A binder for this site has to cover exposed aromatic and aliphatic side chains on a set of strands while accommodating the arginines and aspartates among and around them. Burying the greasy parts is generally favorable, but burying a charge without a partner is costly. The target is a KTSC domain-containing protein from Xanthobacter, possibly a single domain of it, and the binder is a nanobody. All structures and outcomes here are model predictions, with no experimental test behind them.

Target sequence: MNALAQPIVPAAEVSATDDVLIHVRFAPNADIFTIDRLPEGQSGKAWFEHLYANASSYYRTFANGRGFFRIPASVFATL

Starting nanobody: QVQLQESGGGSVQAGGSLTLSCAASGYTSSIYAMGWFRQAPGKENEGVAAINIRDGSTTYADSVKGRFTISRDNAKDTVYLRMNSLKPEDTAIYYCASFIYIGSPYDFNEYWGQGTQVTVSS

The two are predicted to dock like this:
């Protein structure tokens, strides 16, 4: 059977000044409670879905509905 | 090390108004968002309203849009929840929460108030 290879996750790094950090907190019903850099006139759900569709490799999750994107600024500029 | 003190809860007739306050103290400079959750008897916690301290944007639960307004007083590290057109379904314990990012994005912390009761009589 195939070996279960898990990528080595690097130790947490201090954020570089050119990374964009986007924190997300979900409510228990999975609605967005708060999300960073929400564009004017856009719902939190639409913003999260856009970020996840285009930058999911930069997304990390935590317990209690918490997560963040840590997106290089050059990548964020294309979103 | 953030302390949150809620106030402004109480009893009101349906159609009435209340304003809740939440004052933050301690290491408040790293708070990036504050907001309100509520819990009615026999129900899960529900997010009510949040304000992002860094960009001023707000979010609301669908059940309170148009009736509730969250706002912030930057000089006092205080957020307010103005609740108008109250309904019996708004009866709950309301909790203030603050969300902190310190240094690394993996140092993500939350601090919670003790809760304040809001009771809306029909």
């Amino acid at each position: 059977m195939n070996a279960l290879a898990q990528p080595i996750v690097p130790a947490a790094e201090v954020s570089a000044t050119d990374d964009v950090l986007i924190h997300v907190r979900f409510a228990p019903n999975a609605d967005i409670f708060t999300i960073d850099r929400l564009p004017e006139g856009q719902s939190g759900k639409a913003w999260f879905e856009h970020l996840y569709a285009n930058a999911s490799s930069y997304y990390r999750t935590f317990a209690n509905g918490r997560g963040f994107f840590r997106i290089p600024a050059s990548v964020f500029a294309t979103l | 090390q953030v302390q949150l003190q809620e106030s402004g809860g109480g009893s009101v007739q349906a159609g009435g108004s209340l304003t809740l306050s939440c004052a933050a103290s301690g290491y408040t400079s790293s708070i990036y968002a504050m907001g309100w959750f509520r819990q009615a008897p026999g129900k899960e916690n529900e997010g009510v309203a949040a304000i992002n301290i860094r960009d001023g944007s707000t979010t609301y639960a669908d059940s309170v849009k148009g009736r509730f307004t969250i706002s912030r007083d930057n000089a006092k590290d205080t957020v307010y929840l103005r609740m108008n057109s109250l309904k019996p379904e708004d009866t709950a314990i309301y909790y203030c929460a603050s969300f902190i990012y310190i240094g690394s994005p993996y140092d993500f912390n939350e601090y919670w108030g003790q809760g304040t009761q809001v009771t809306v009589s029909s």

Residues are numbered sequentially along each chain, without an antibody numbering scheme. Every substitution is made in the nanobody, on the current lead.

## T59Y in CDR2

T59Y scores above the starting design. The threonine hydrogen-bonds to the backbone of target Phe33. Tyrosine instead hydrogen-bonds to target Asp31 and lies against Asp31, Ile32 and Phe33, while binder Asp55 gains a bond to the backbone of target Leu38. A ring with a polar tip probably suits this mixed patch. This design becomes the current lead.

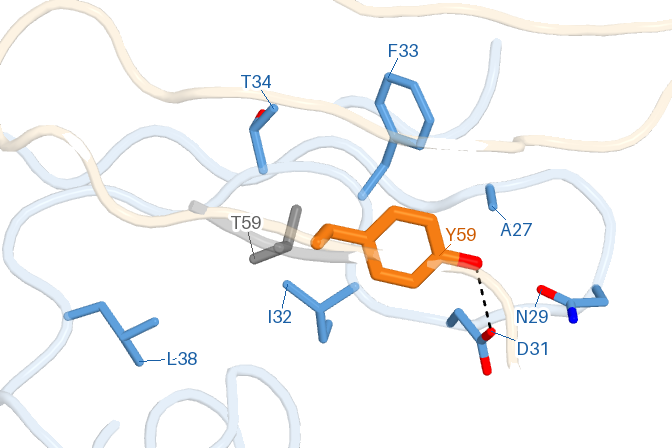
T59Y near target Asp31, Ile32 and Phe33, with the old side chain in gray, the new one in orange and target residues in blue. Here and below, any dashes link polar atoms that lie close in one sampled model; the text counts only contacts that most of the models share.

## Y101D in CDR3

Y101D is predicted to be tolerated, with no clear gain or loss. Aspartate rests against target His23 just as tyrosine does, which suggests that this contact does not need an aromatic ring. The lead keeps Tyr101.

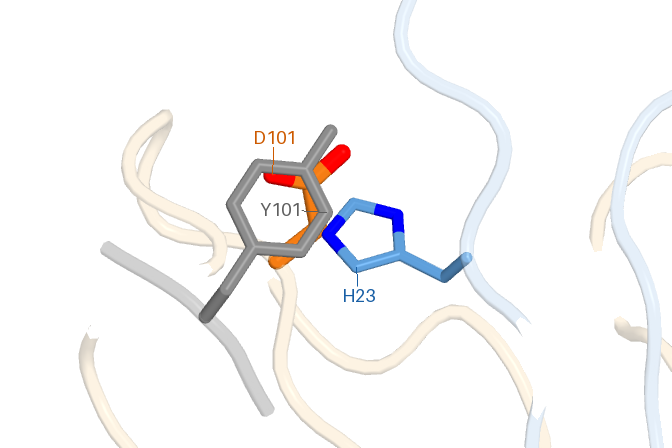
Y101D beside target His23.

## Y106Q in CDR3

With Y106Q, computed binding stays about level. Tyrosine lies against target Arg60, Phe62 and Phe68, whereas glutamine only grazes Arg60, and binder Asp55 loses its bond to the target Leu38 backbone. The aromatic contacts apparently contribute less than their appearance suggests. The substitution is not kept.

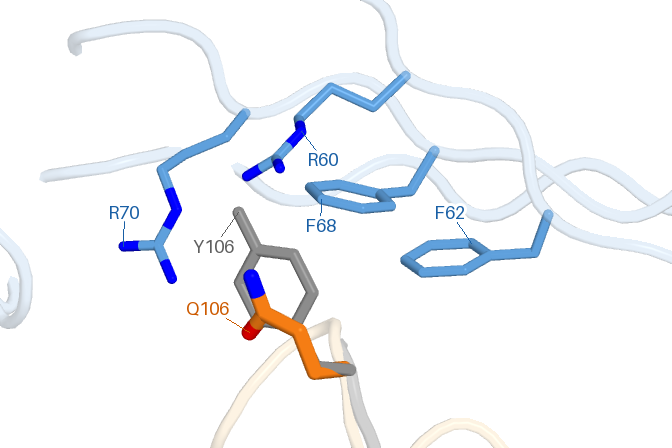
Y106Q with target Arg60, Phe62, Phe68 and Arg70.

## E110M in CDR3

E110M scores far below the current lead. Glutamate forms a salt bridge with target Arg25 and leans on target Arg66; with methionine, the complex cannot be modelled reliably. Methionine has similar length but no charge, so it probably leaves these arginines without a suitable partner. Glu110 stays.

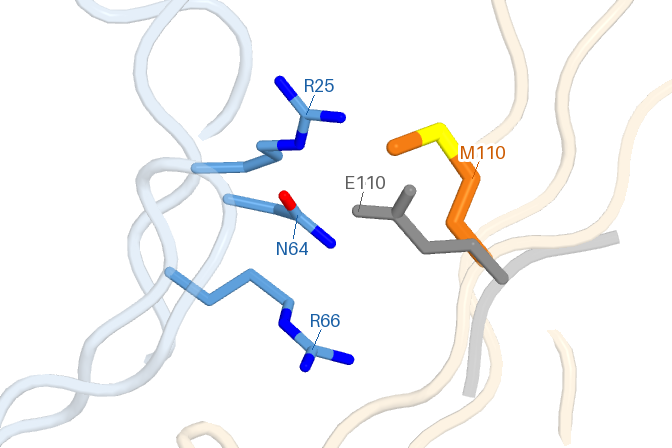
E110M, laid onto the earlier design's pose, with target Arg25, Asn64 and Arg66.

## D55I in CDR2

D55I ranks lower than the lead. Aspartate hydrogen-bonds to the backbone of target Arg37 and Leu38, while isoleucine can only rest against Leu38. The nanobody moves: its Asn52 and Arg54 lose their bonds to target Asp36, and its Ser57 leaves Leu38. Binder Tyr32 gains hydrogen bonds to target His23 and Thr34, evidently without making up the difference. Asp55, which may hold CDR2 in register, is retained.

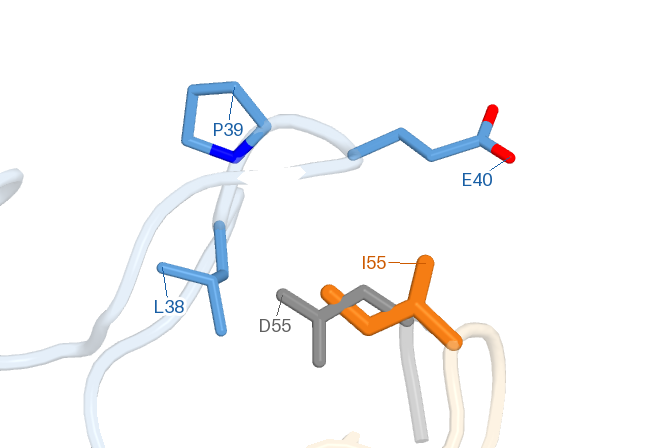
D55I near target Leu38, Pro39 and Glu40, with the old binder laid onto the new pose.

## F99W in CDR3

F99W is predicted to be severely damaging. Phenylalanine sits against target Arg25 and Phe33, and the tryptophan design has no dependable placement on the target. Both side chains are aromatic, so the likely difficulty is fitting the larger indole into this space. The lead is unchanged.

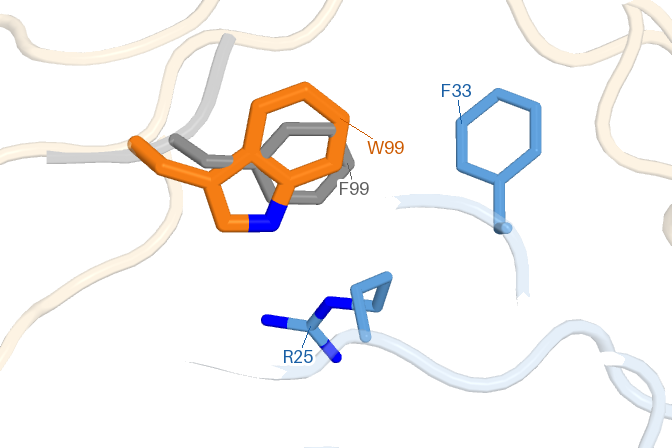
F99W with target Arg25 and Phe33.

## D55G in CDR2

Computed binding goes down sharply with D55G. Glycine gives up the bonds to the target Arg37 and Leu38 backbone and just brushes target Glu40. Binder Asn52 again loses target Asp36, although binder Tyr32 now meets Asp36 and binder Phe99 meets target Thr34. Since glycine adds no bulk, the missing carboxylate is a plausible cause, perhaps along with a floppier loop. The design is set aside.

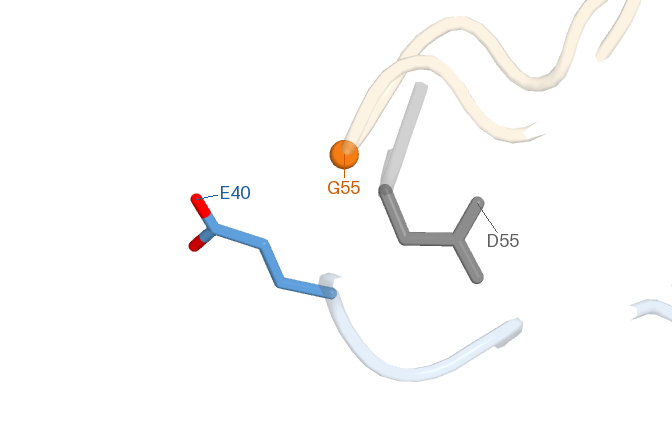
D55G near target Glu40, with the old binder laid onto the new pose.

## E110D in CDR3

E110D underperforms the lead in silico by a wide margin. Where glutamate pairs with target Arg25 and touches Arg66, aspartate yields no trustworthy model of the complex. It keeps the charge but is one methylene shorter. Taken with the methionine result, this suggests that the position needs both charge and reach, and the lead keeps its glutamate.

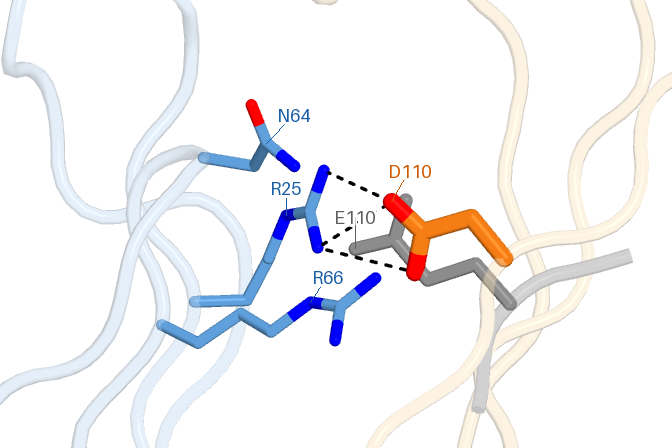
E110D with target Arg25, Asn64 and Arg66.

## D55L in CDR2

D55L ranks far lower than the current lead and is dropped. Leucine resembles aspartate in shape but cannot accept hydrogen bonds from the backbone of target Arg37 and Leu38. That may be the problem, though the modelled complex is too uncertain to show why it fares worse than isoleucine.

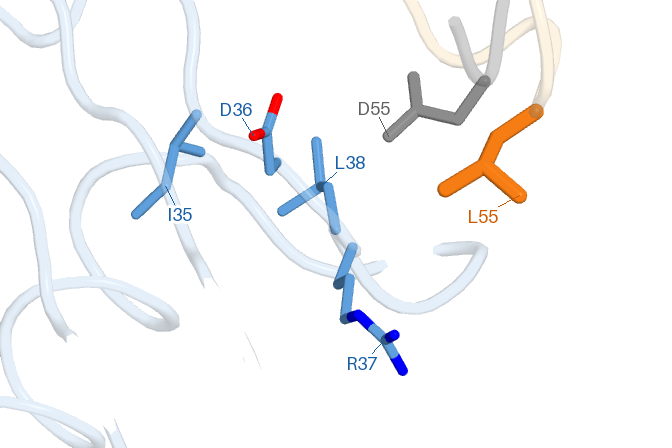
D55L with target Ile35, Asp36, Arg37 and Leu38.

## A50M in CDR2

Computed binding falls with A50M. Alanine touches target Phe33, and methionine extends to target Arg25 and Pro28 as well, but the nanobody settles differently. Binder Tyr32 and Ala33 leave target His23 and Thr34, respectively, for Phe33, while the binder's framework Phe37 trades Phe33 for target Asn64. The extra bulk seems to displace a good existing fit, so Ala50 remains.

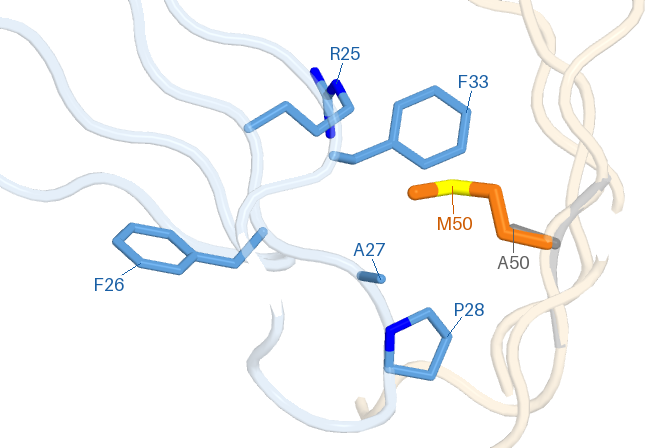
A50M near target Arg25, Pro28 and Phe33, with the old binder laid onto the new pose.

## F108M in CDR3

F108M outperforms the lead in silico. Phenylalanine contacts only target Arg66. Methionine keeps that contact and reaches target His23 and Phe62, and its backbone hydrogen-bonds to Arg66, although binder Pro105 loses touch with target Leu21. A flexible chain may follow this surface better than a rigid ring. The current lead now carries T59Y and F108M.

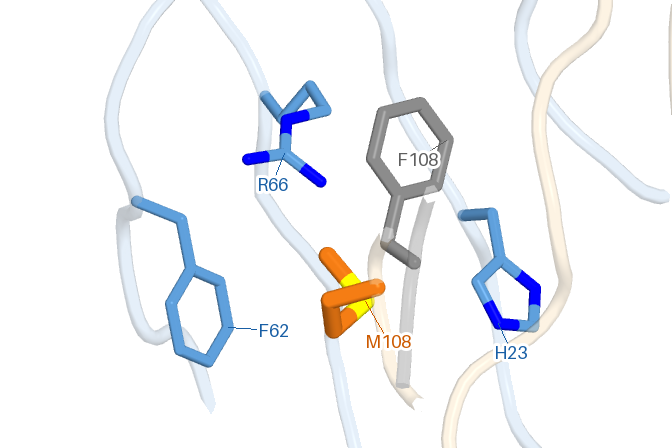
F108M with target His23, Phe62 and Arg66.

## Y32R in CDR1

Y32R scores well below the current lead, a large loss. Tyrosine lies against target His23, and with arginine the nanobody's position becomes uncertain. Losing the flat ring could be responsible, as could adding positive charge near the target's arginines; this design cannot separate the two. Tyr32 is kept.

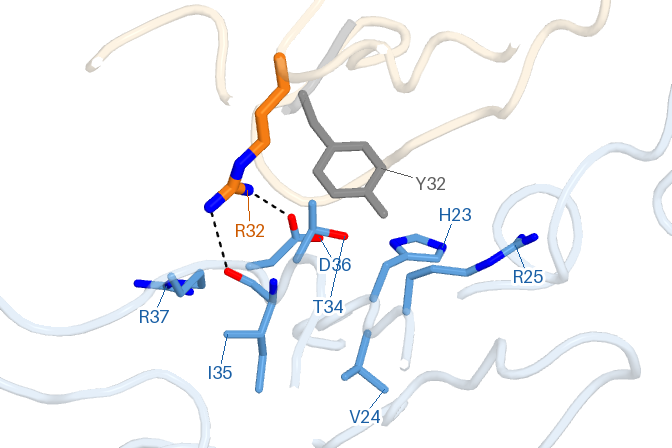
Y32R with nearby target residues, including His23, Arg25 and Asp36.

## N52S in CDR2

N52S is predicted to be highly damaging. Asparagine hydrogen-bonds to target Asp36, and no convincing complex emerges with serine. Serine can also donate a hydrogen bond, but it may be too short to make this one. The lead holds on to Asn52.

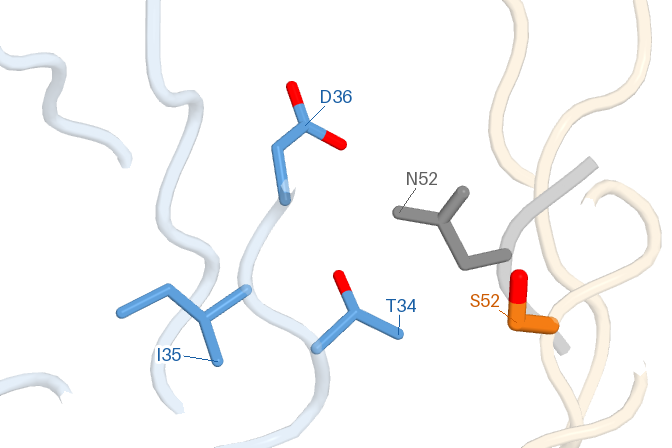
N52S with target Thr34, Ile35 and Asp36.

## Y59W in CDR2

Y59W underperforms the lead in silico. Tryptophan retains contact with target Asp31 and Phe33 and adds Ala27 and Ile32, while binder Asn52 gains a hydrogen bond to target Thr34. However, tyrosine's hydrogen bond to Asp31 disappears. Threonine also lacks that bond, so it probably matters more than extra coverage. Tyr59 stays in the lead.

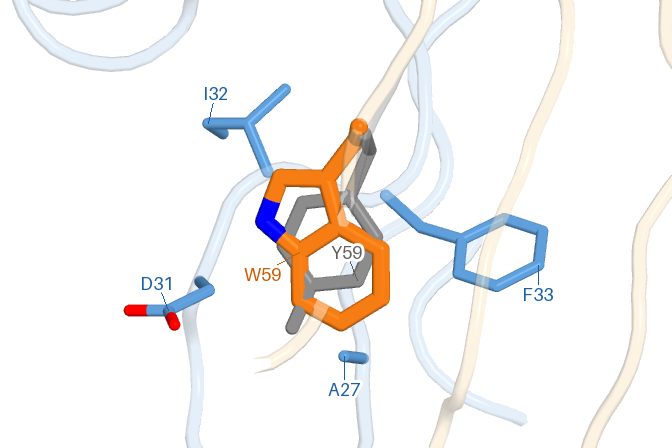
Y59W near target Ala27, Asp31, Ile32 and Phe33, with the old binder laid onto the new pose.

## D55S in CDR2

D55S scores below the current lead and is not carried forward. Serine loses aspartate's bond to the target Arg37 backbone and merely skims target Leu38, Pro39 and Glu40. As the nanobody repositions, its Asn52 exchanges target Asp36 for Leu38, and its Tyr32 meets target Ile35 and Asp36. Binder Phe37 and Met108 lose target Pro28 and Phe62, respectively. A small polar group appears unable to stand in for the carboxylate.

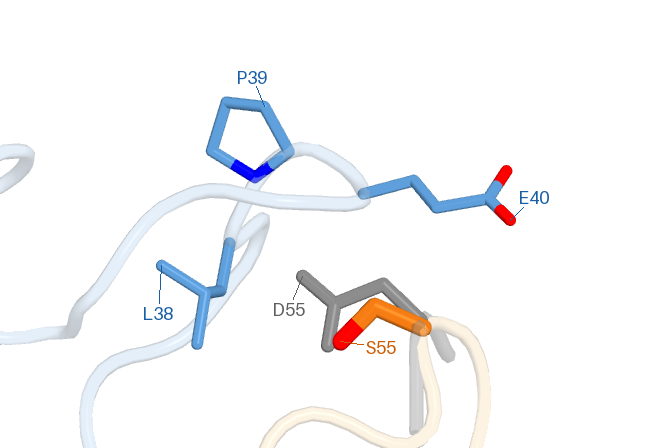
D55S near target Leu38, Pro39 and Glu40, with the old binder laid onto the new pose.

## Y101R in CDR3

Y101R is predicted to be advantageous and is kept. Arginine rests against target His23, as tyrosine and aspartate do, so its own contact does not explain the gain. Elsewhere, binder Asn52 adds a hydrogen bond to target Thr34, and binder Met108 swaps side-chain contact with target Arg66 for Phe68. The benefit may be indirect; aspartate's neutral result argues against a simple charge effect.

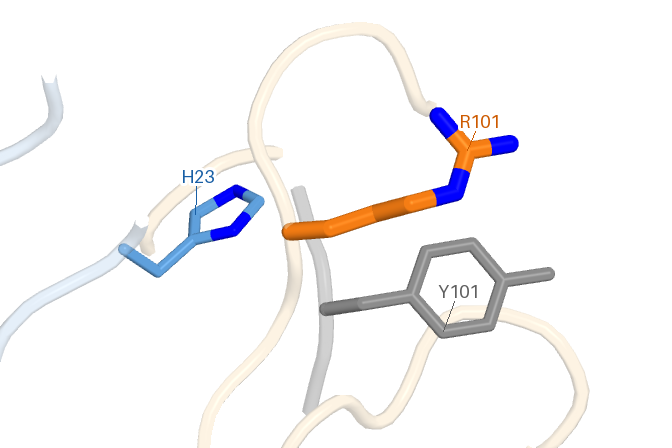
Y101R beside target His23.

## The resulting nanobody

The best design combines T59Y, F108M and Y101R. It ranks far higher than the start, and its interface is predicted with confidence.

Final sequence: QVQLQESGGGSVQAGGSLTLSCAASGYTSSIYAMGWFRQAPGKENEGVAAINIRDGSTYYADSVKGRFTISRDNAKDTVYLRMNSLKPEDTAIYYCASFIRIGSPYDMNEYWGQGTQVTVSS

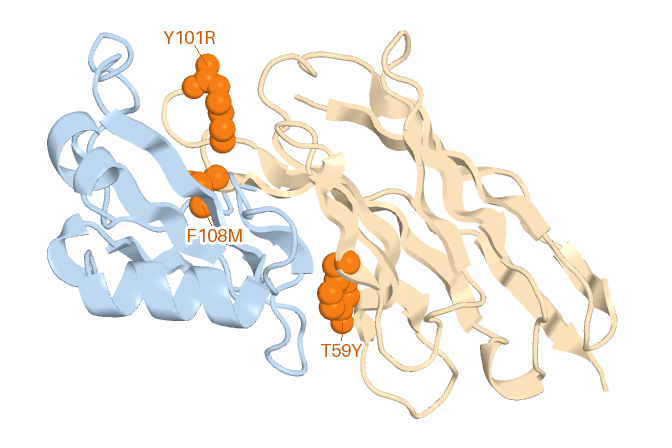
The final complex, with the target in pale blue, the binder in pale orange and side chains that differ from the start as orange spheres.

## What this target wants

The predictions favor well-placed polar partners. Binder Glu110 has the charge and length to pair with target Arg25 and Arg66. In CDR2, binder Asp55 bonds to the target backbone at Arg37 and Leu38, and binder Asn52 to target Thr34 and Asp36. Binder Arg54 also pairs with Asp36, though it is never varied. Shortening Asn52 or Glu110, or removing the charge from Asp55 or Glu110, is disfavored in every case tried.

Around target Phe33, the models prefer a close fit: alanine at binder position 50, phenylalanine at 99, and tyrosine at 59, where it can hydrogen-bond to target Asp31. Going larger at any of these lowers computed binding, even where it adds contacts.

Near target His23, they favor tyrosine over arginine at binder position 32, but arginine at the more permissive 101. A flexible methionine at binder position 108 suits target Phe62 and Phe68, whereas the ring at binder position 106 appears dispensable. The changes to avoid are those that trade a specific hydrogen bond or salt bridge for greasy contact, or crowd target Phe33.